Student: The target is a CAP domain-containing protein from Aquabacterium.

Target sequence: MSRKRFGFASLVVSVAMALATSQARADESIDAVEAQVAELINAQRSLAGLSQLGFDYRLNIVADQHSSDMATNGCFQHDSCDGTNTFDRILAVYPRGGAMGEIIAAGFKDAPSVVDAWMNSPGHRAQILGSDFTAFGVGLVRGGSFGTYWTVDFGALPPVPVVPEPNVGLLAALGLVGVALRARRRGPSMHK

Starting binder: MKYQGGDRVFYVNDEGERLSFDIDKDVSEEELREMIKEEMKKHDITNPKLFEEVLKFLKRLVKQ

The predicted pose of the binder on its target:
Amino acid sequence: MSRKRFGFASLVVSVAMALATSQARADESIDAVEAQVAELINAQRSLAGLSQLGFDYRLNIVADQHSSDMATNGCFQHDSCDGTNTFDRILAVYPRGGAMGEIIAAGFKDAPSVVDAWMNSPGHRAQILGSDFTAFGVGLVRGGSFGTYWTVDFGALPPVPVVPEPNVGLLAALGLVGVALRARRRGPSMHK
Amino acid sequence: MKYQGGDRVFYVNDEGERLSFDIDKDVSEEELREMIKEEMKKHDITNPKLFEEVLKFLKRLVKQ
Repeated sequence: MSRKRFGFASLVVSVAMALATSQARADESIDAVEAQVAELINAQRSLAGLSQLGFDYRLNIVADQHSSDMATNGCFQHDSCDGTNTFDRILAVYPRGGAMGEIIAAGFKDAPSVVDAWMNSPGHRAQILGSDFTAFGVGLVRGGSFGTYWTVDFGALPPVPVVPEPNVGLLAALGLVGVALRARRRGPSMHK
Repeated sequence: MKYQGGDRVFYVNDEGERLSFDIDKDVSEEELREMIKEEMKKHDITNPKLFEEVLKFLKRLVKQ
């Protein structure tokens, strides 16, 4: 004698778990997807026998700003939607220092699809595999006419992965404030 | 609908002289030399050291 309640409860649990899994994927953070782009680019470089690129917070800023500009102002181009030159935009934040590059895309749903598309385009692949680059930044914005806008900026300076900050403010313990003030007296070598 | 943009690369030396290029396809060294000369003329740059630095960069880039 089979019990309908037993089968119904099992089905409800299975559907709830499937829905929760689907919602978790749909809610994947922009930061997580950007990190996945960077990881996939570095995987391609490793397969090619190249050194890894490091995140640079300045390149992340300019890549994010450009993806936001394109999504908000309805253009798809390297120059800003207002016509500001690509080079001037990047150098407003990233110091000069040799080779630089930019690749963009729109409408791709996820990191594997956009990186695969770039790797199948000779000019985009040449930048991803550029031996003169040491650093990159990634910007993803969801929105605008194409639904997603992607920018990767490449540079040749030593990577600076995070904004240099004093060792105060975000720490929860009161004792750490005194230590942070003494550490600030010694300078930024404490950021490692 | 899905799009890939063009490719833009640039080079800036220690003096702040800068050149930029859109490179979408395989190009010969002769073509690279002409592209660099045209860009330098556009910006009134005559520095032969910059020419050689950019040529080395672009040659490495397109051979990838």

Every structure and binding outcome here is a computed prediction, not a measurement.

In the first round, does F57W make the binder stickier to the target?

Tutor: No, it is predicted to be about equally sticky. From the binder's second helix, F57 rests against target A99, D132 and F133. Tryptophan keeps A99 and D132 but loses F133, so the larger ring seems to add nothing. The starting design remains the incumbent.

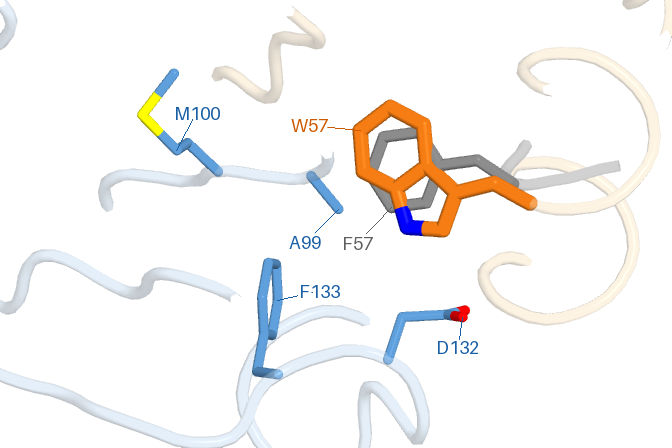
F57W near target A99, D132 and F133, with the old side chain gray, the new one orange and target residues blue. Only one of the repeated predictions is pictured each time, with dashes for its possible hydrogen bonds; the description keeps to bonds found in a majority of the models.

Student: I'm thinking about I23L for the binder. Worth it?

Tutor: Not for binding; no difference is expected. Either side chain in this loop only grazes target G123. Binder Q4 gains a hydrogen bond to the backbone of target A117, with no evident benefit. I23 stays.

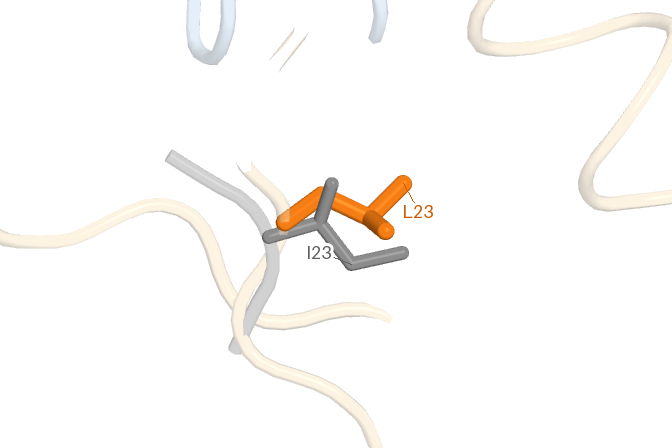
I23L, with no target residue near enough to draw.

Student: Would the F10Y variant be expected to bind less well than the incumbent?

Tutor: No, it is predicted to bind better, and it becomes the incumbent. In the binder's first strand, tyrosine keeps phenylalanine's contacts with target T86, F87 and M100, including the backbone pairing with M100, and trades I90 for G101. The ring may sit more favorably, though no hydrogen bond from its hydroxyl appears. The bond from binder Q4 to target A117 shows up again, but it did not help I23L.

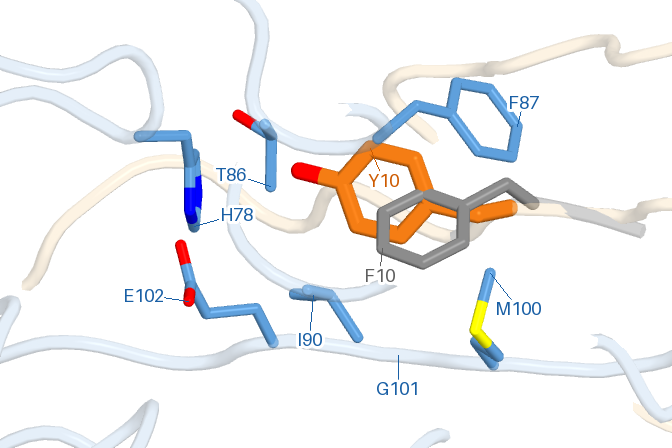
F10Y among target T86, F87, I90, M100 and G101.

Student: Is it correct to say that V12A outperforms the incumbent in predicted binding?

Tutor: Incorrect; it is predicted to underperform. Further along that strand, V12 nestles against target L91 and R96. Alanine keeps the backbone pairing with target G98 but reaches neither side chain, probably because it is too short. V12 stays.

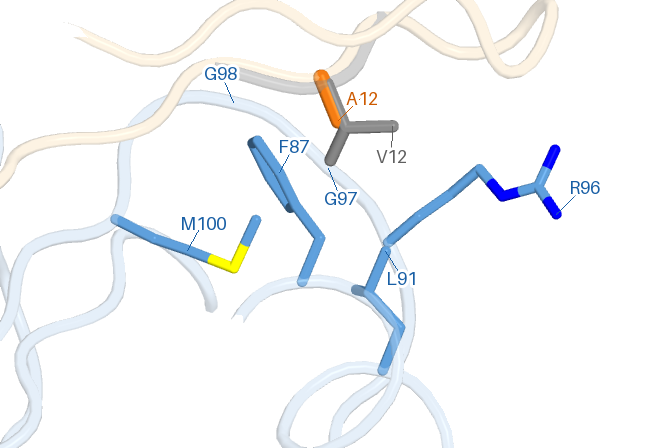
V12A beside target L91, R96 and G98.

Student: Does Q4P make the binder stickier?

Tutor: Yes, stickier by prediction, and it joins F10Y in the incumbent. In the binder's opening loop, glutamine lies against target F108 and A117 and hydrogen-bonds to the A117 backbone. Proline gives these up, while its own backbone bonds to target W118 and H124. Binder G5 and G6 lose hydrogen bonds to target I104 and H78, respectively. Proline's rigidity may steady the loop enough to outweigh those losses.

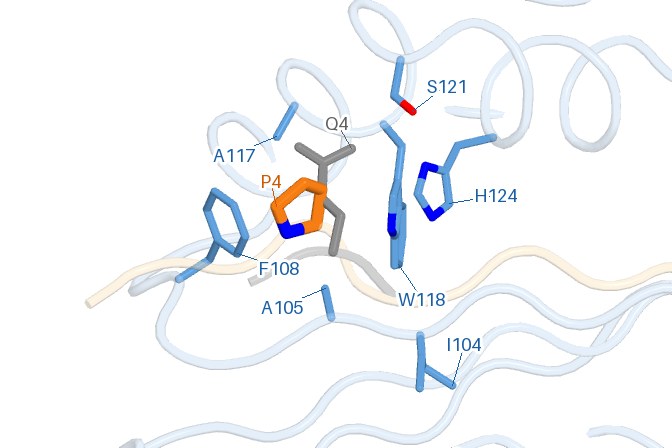
Q4P near target F108, A117, W118 and H124.

Student: How about V12E? Worth it?

Tutor: Probably not; predicted binding falls sharply. Glutamate forms a salt bridge with target R96, but loses valine's contact with L91 and backbone bond to G97. Binder P4 also loses its hydrogen bonds. A charge pair seems a poor substitute for nonpolar contact here, so V12 stays.

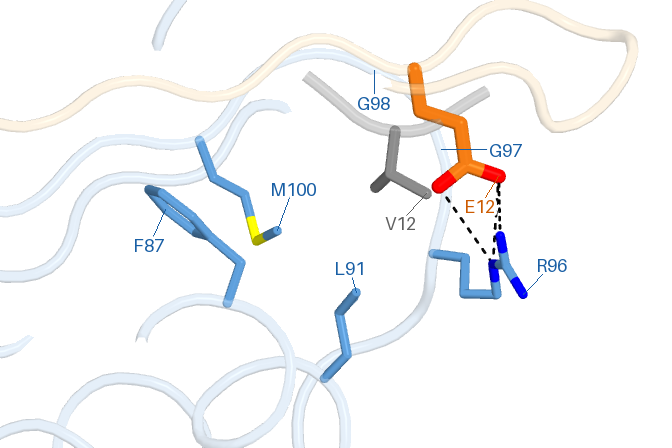
V12E beside target L91, R96 and G97.

Student: Would N13R be expected to bind less well than the incumbent?

Tutor: Yes, far less well, and the prediction finds no reliable placement for it. N13, in the first strand, only brushes target R96. Another positive charge nearby could be repelled, or could disturb the binder's fold, but that is conjecture. N13 stays.

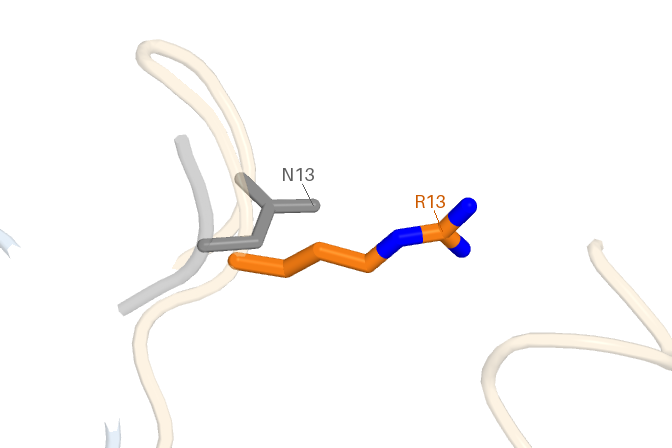
N13R, with no target residue within drawing range.

Student: Is it correct that E15R outperforms the incumbent in predicted binding?

Tutor: Incorrect; the two are predicted to be on par. Both side chains merely skim target R96 from a binder loop, which may be why reversing the charge matters so little. E15 stays.

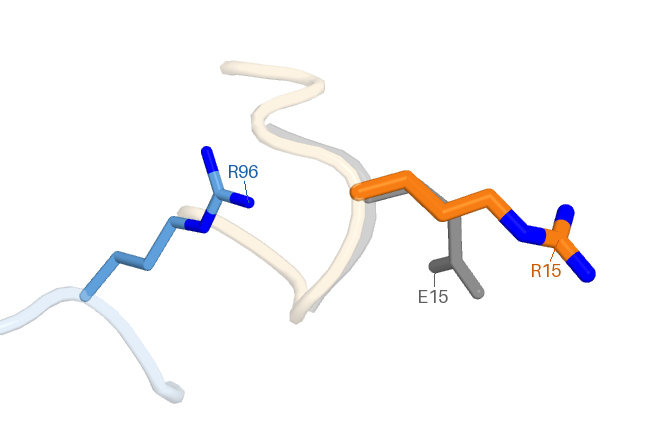
E15R near target R96.

Student: Does R60E make the binder stickier?

Tutor: No, it is predicted to be less sticky. R60, in the second helix, forms a salt bridge with target D132. Glutamate loses it and only grazes target S131. This acidic spot appears to favor a positive partner, and R60 stays.

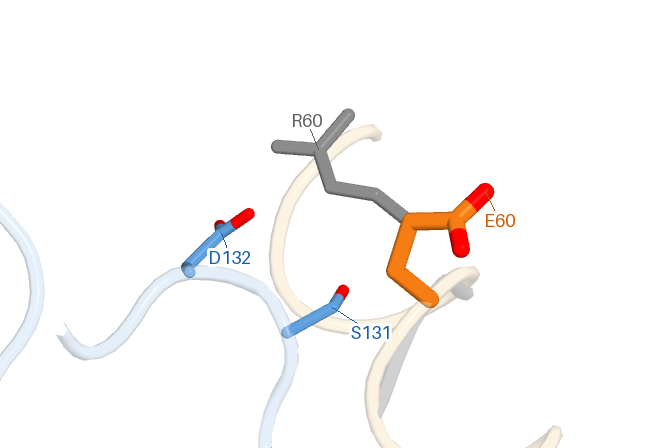
R60E beside target S131 and D132.

Student: I'm considering Y10I. Worth it?

Tutor: Probably not; a large drop in binding is predicted. Isoleucine keeps target F87 and M100 but loses T86 and G101, and new polar contacts from binder G6 and R8 do not compensate. Since phenylalanine and tyrosine both reach T86, this patch seems to suit a broad aromatic ring. Y10 stays.

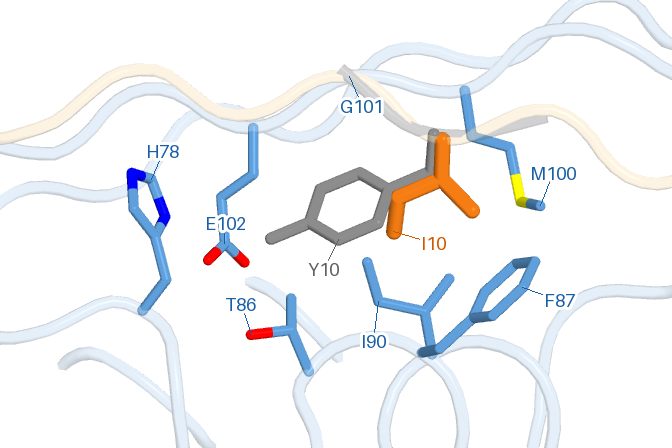
Y10I among target T86, F87, M100 and G101.

Student: Would R18L be expected to bind less well than the incumbent?

Tutor: Yes, much less well in the prediction. From the second strand, R18 lies against target F87 and forms a salt bridge with D88. Leucine keeps only F87, and binder S20 loses its own contact with that ring. Arginine probably fits because it offers both a nonpolar stem and a charged tip. It stays.

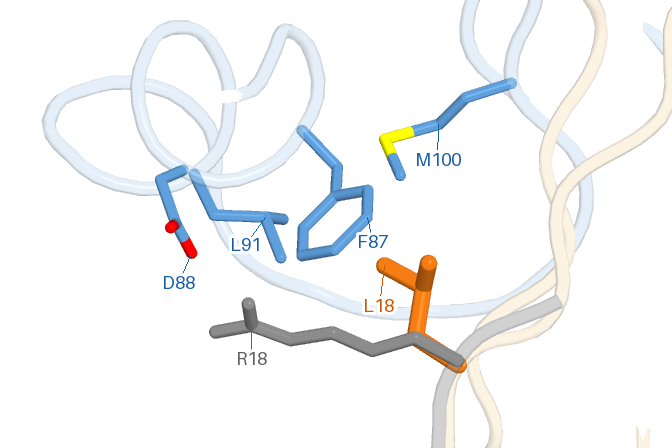
R18L beside target F87 and D88.

Student: Is it correct that K2M outperforms the incumbent in predicted binding?

Tutor: Incorrect; it is predicted to underperform. In the opening loop, lysine leans on target F108, whereas methionine makes only glancing contact with A106, G107 and F108. Binder P4 also loses its bonds to target W118 and H124, suggesting that the loop shifts. K2 stays.

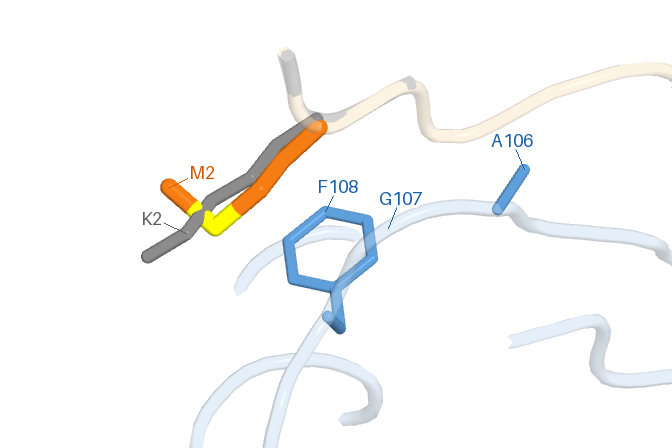
K2M near target A106, G107 and F108.

Student: Does F57G make the binder stickier?

Tutor: No, far less sticky by prediction, with no dependable docked arrangement. Glycine removes the ring that meets target A99, D132 and F133, and it also tends to weaken helices. Given that tryptophan is tolerated, bulk probably matters here, for the interface, the fold or both. F57 stays.

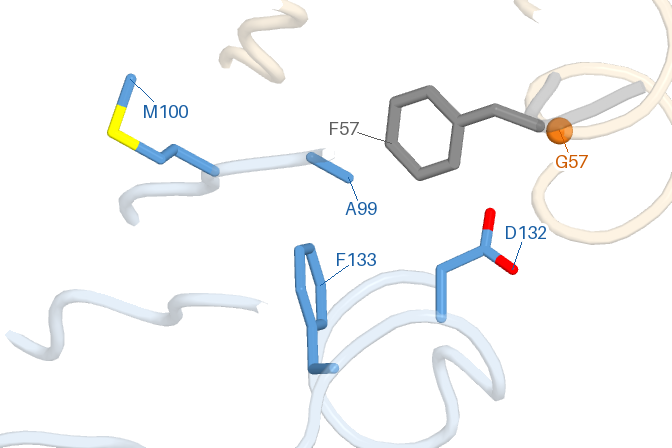
F57G near target A99, D132 and F133.

Student: What about L19F? Worth it?

Tutor: Probably not; predicted binding drops steeply. Both side chains in the second strand scarcely meet target F87, so direct contact does not explain it. Elsewhere the contacts shuffle, with binder V12 losing target L91. The ring may disturb the binder's own packing. L19 stays.

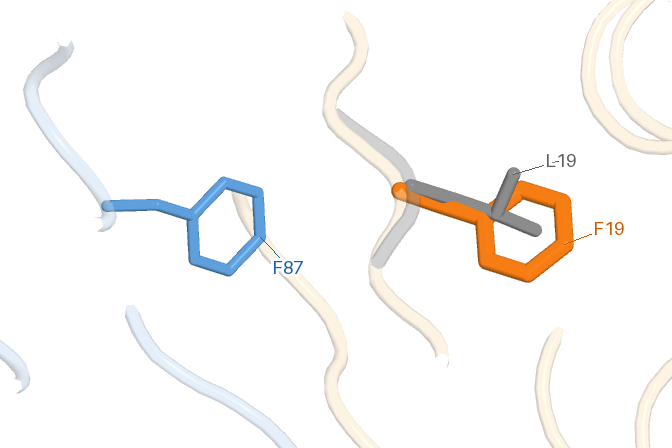
L19F near target F87.

Student: Would V12A, now in the incumbent carrying P4, be expected to bind less well?

Tutor: Yes, and this time the predicted loss is large. Alanine again loses target L91 and R96, along with the backbone bond to G97. Binder D14 also lets go of target R96, and binder S20 of target F87. Valine seems to anchor this end of the strand, and it stays.

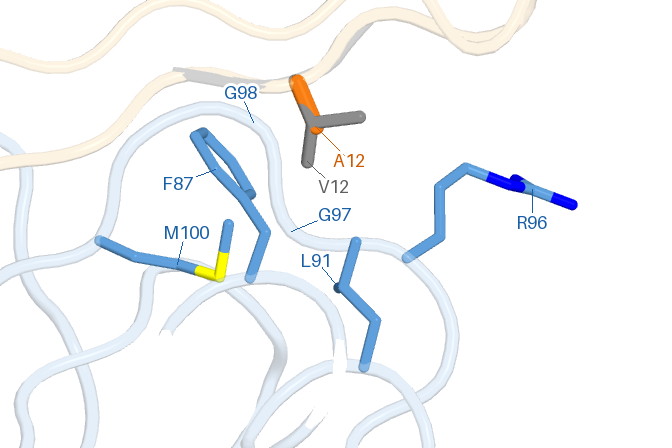
V12A beside target L91, R96, G97 and G98.

Student: Is it correct that L19Q outperforms the incumbent in predicted binding?

Tutor: Incorrect; it is predicted to do far worse, and its position on the target is uncertain. Leucine has little direct contact to lose, only a brush with target F87. With both a larger and a polar replacement faring badly, I infer that it supports the binder's fold. L19 stays.

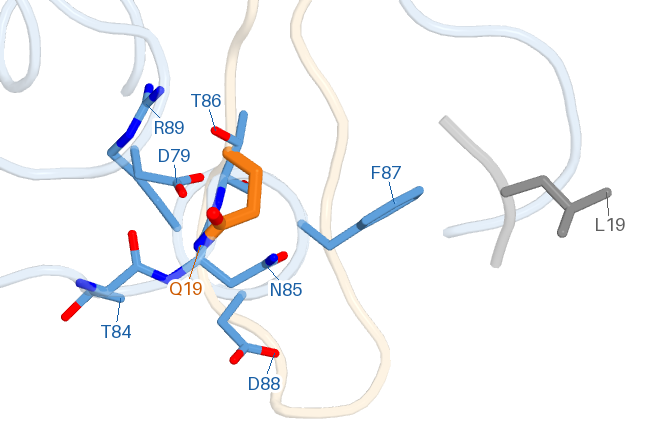
L19Q, laid onto the earlier design's pose, near target T86, F87 and D88.

Student: Does K2L make the binder stickier?

Tutor: No, the prediction is less sticky. Leucine keeps lysine's contact with target F108 and adds G107, so the contacts do not explain the decline. Methionine also falls short, hinting that lysine's charge helps, though no salt bridge appears. K2 stays.

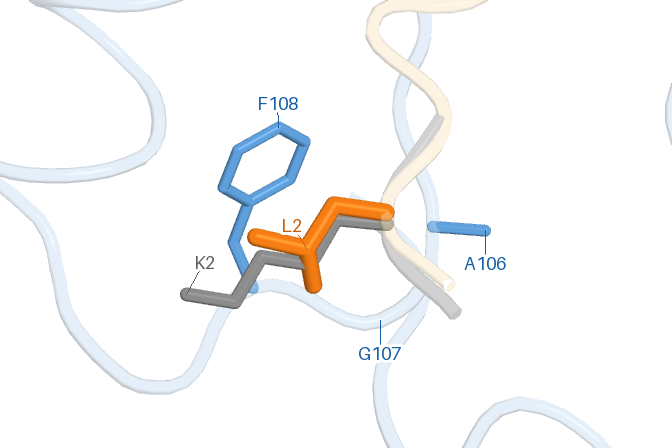
K2L near target G107 and F108.

Student: I'm thinking about G5L. Worth it?

Tutor: Probably, yes. A gain in binding is predicted, and it becomes the incumbent. At the start of the first strand, glycine offers only a backbone hydrogen bond to target H124. Leucine instead tucks against target A105, F108, A117 and H124, plausibly filling a largely nonpolar hollow. The loop rearranges too: binder Y3 leaves target F76 to lie along A106, G107 and F108, while binder K2 loses F108.

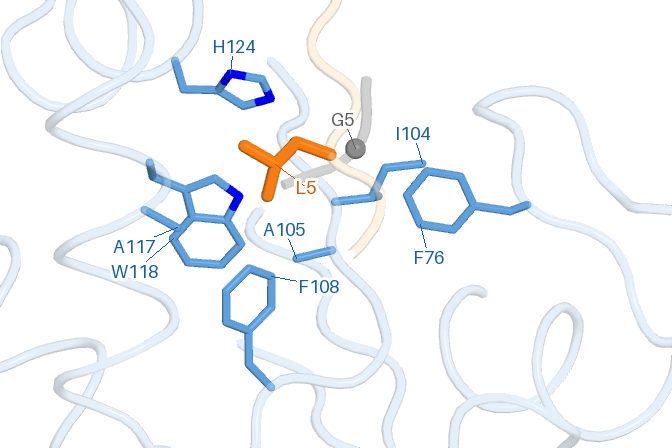
G5L among target A105, F108, A117 and H124.

Student: Which design is best overall?

Tutor: The one carrying F10Y, Q4P and G5L. It is predicted to bind far better than the start, with a confidently modelled interface.

Final binder: MKYPLGDRVYYVNDEGERLSFDIDKDVSEEELREMIKEEMKKHDITNPKLFEEVLKFLKRLVKQ

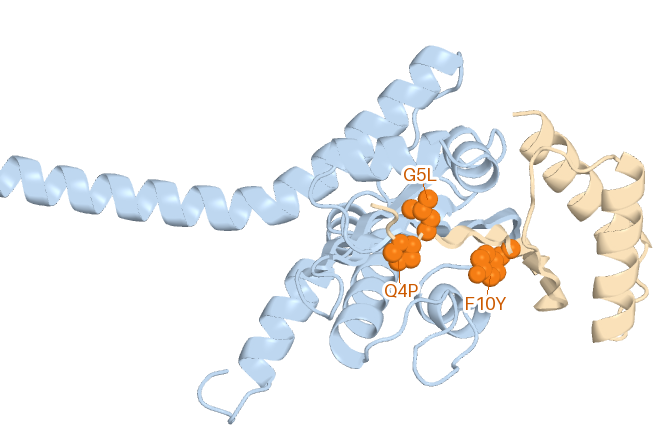
The final complex, with the target pale blue, the binder pale orange and the side chains that differ from the start as orange spheres.

Student: So what does this target want from a binder?

Tutor: The predictions favor a strand whose backbone pairs with target G97, G98, M100, E102 and I104. Along it, they favor leucine at binder position 5 for the hollow by target F108, an aromatic ring at 10, preferably tyrosine, against target T86 and F87, and valine at 12 against target L91. Just ahead of the strand, they favor proline at 4, which in the final design meets target F76, A106 and F146.

Around that strand, they favor binder R18 and R60 opposite target D88 and D132, respectively, and a large aromatic side chain at 57. Binder L19 and N13 look worth keeping despite their slight contact, as does K2, although its changes predate G5L. Positions 15 and 23 tolerate the changes tried, without gain.

They disfavor shrinking binder position 12 or 57, putting glutamate at 12, removing the ring at 10, and giving up either arginine's salt bridge. Added contacts alone are a poor guide, as V12E and K2L both make new ones yet are predicted to bind worse.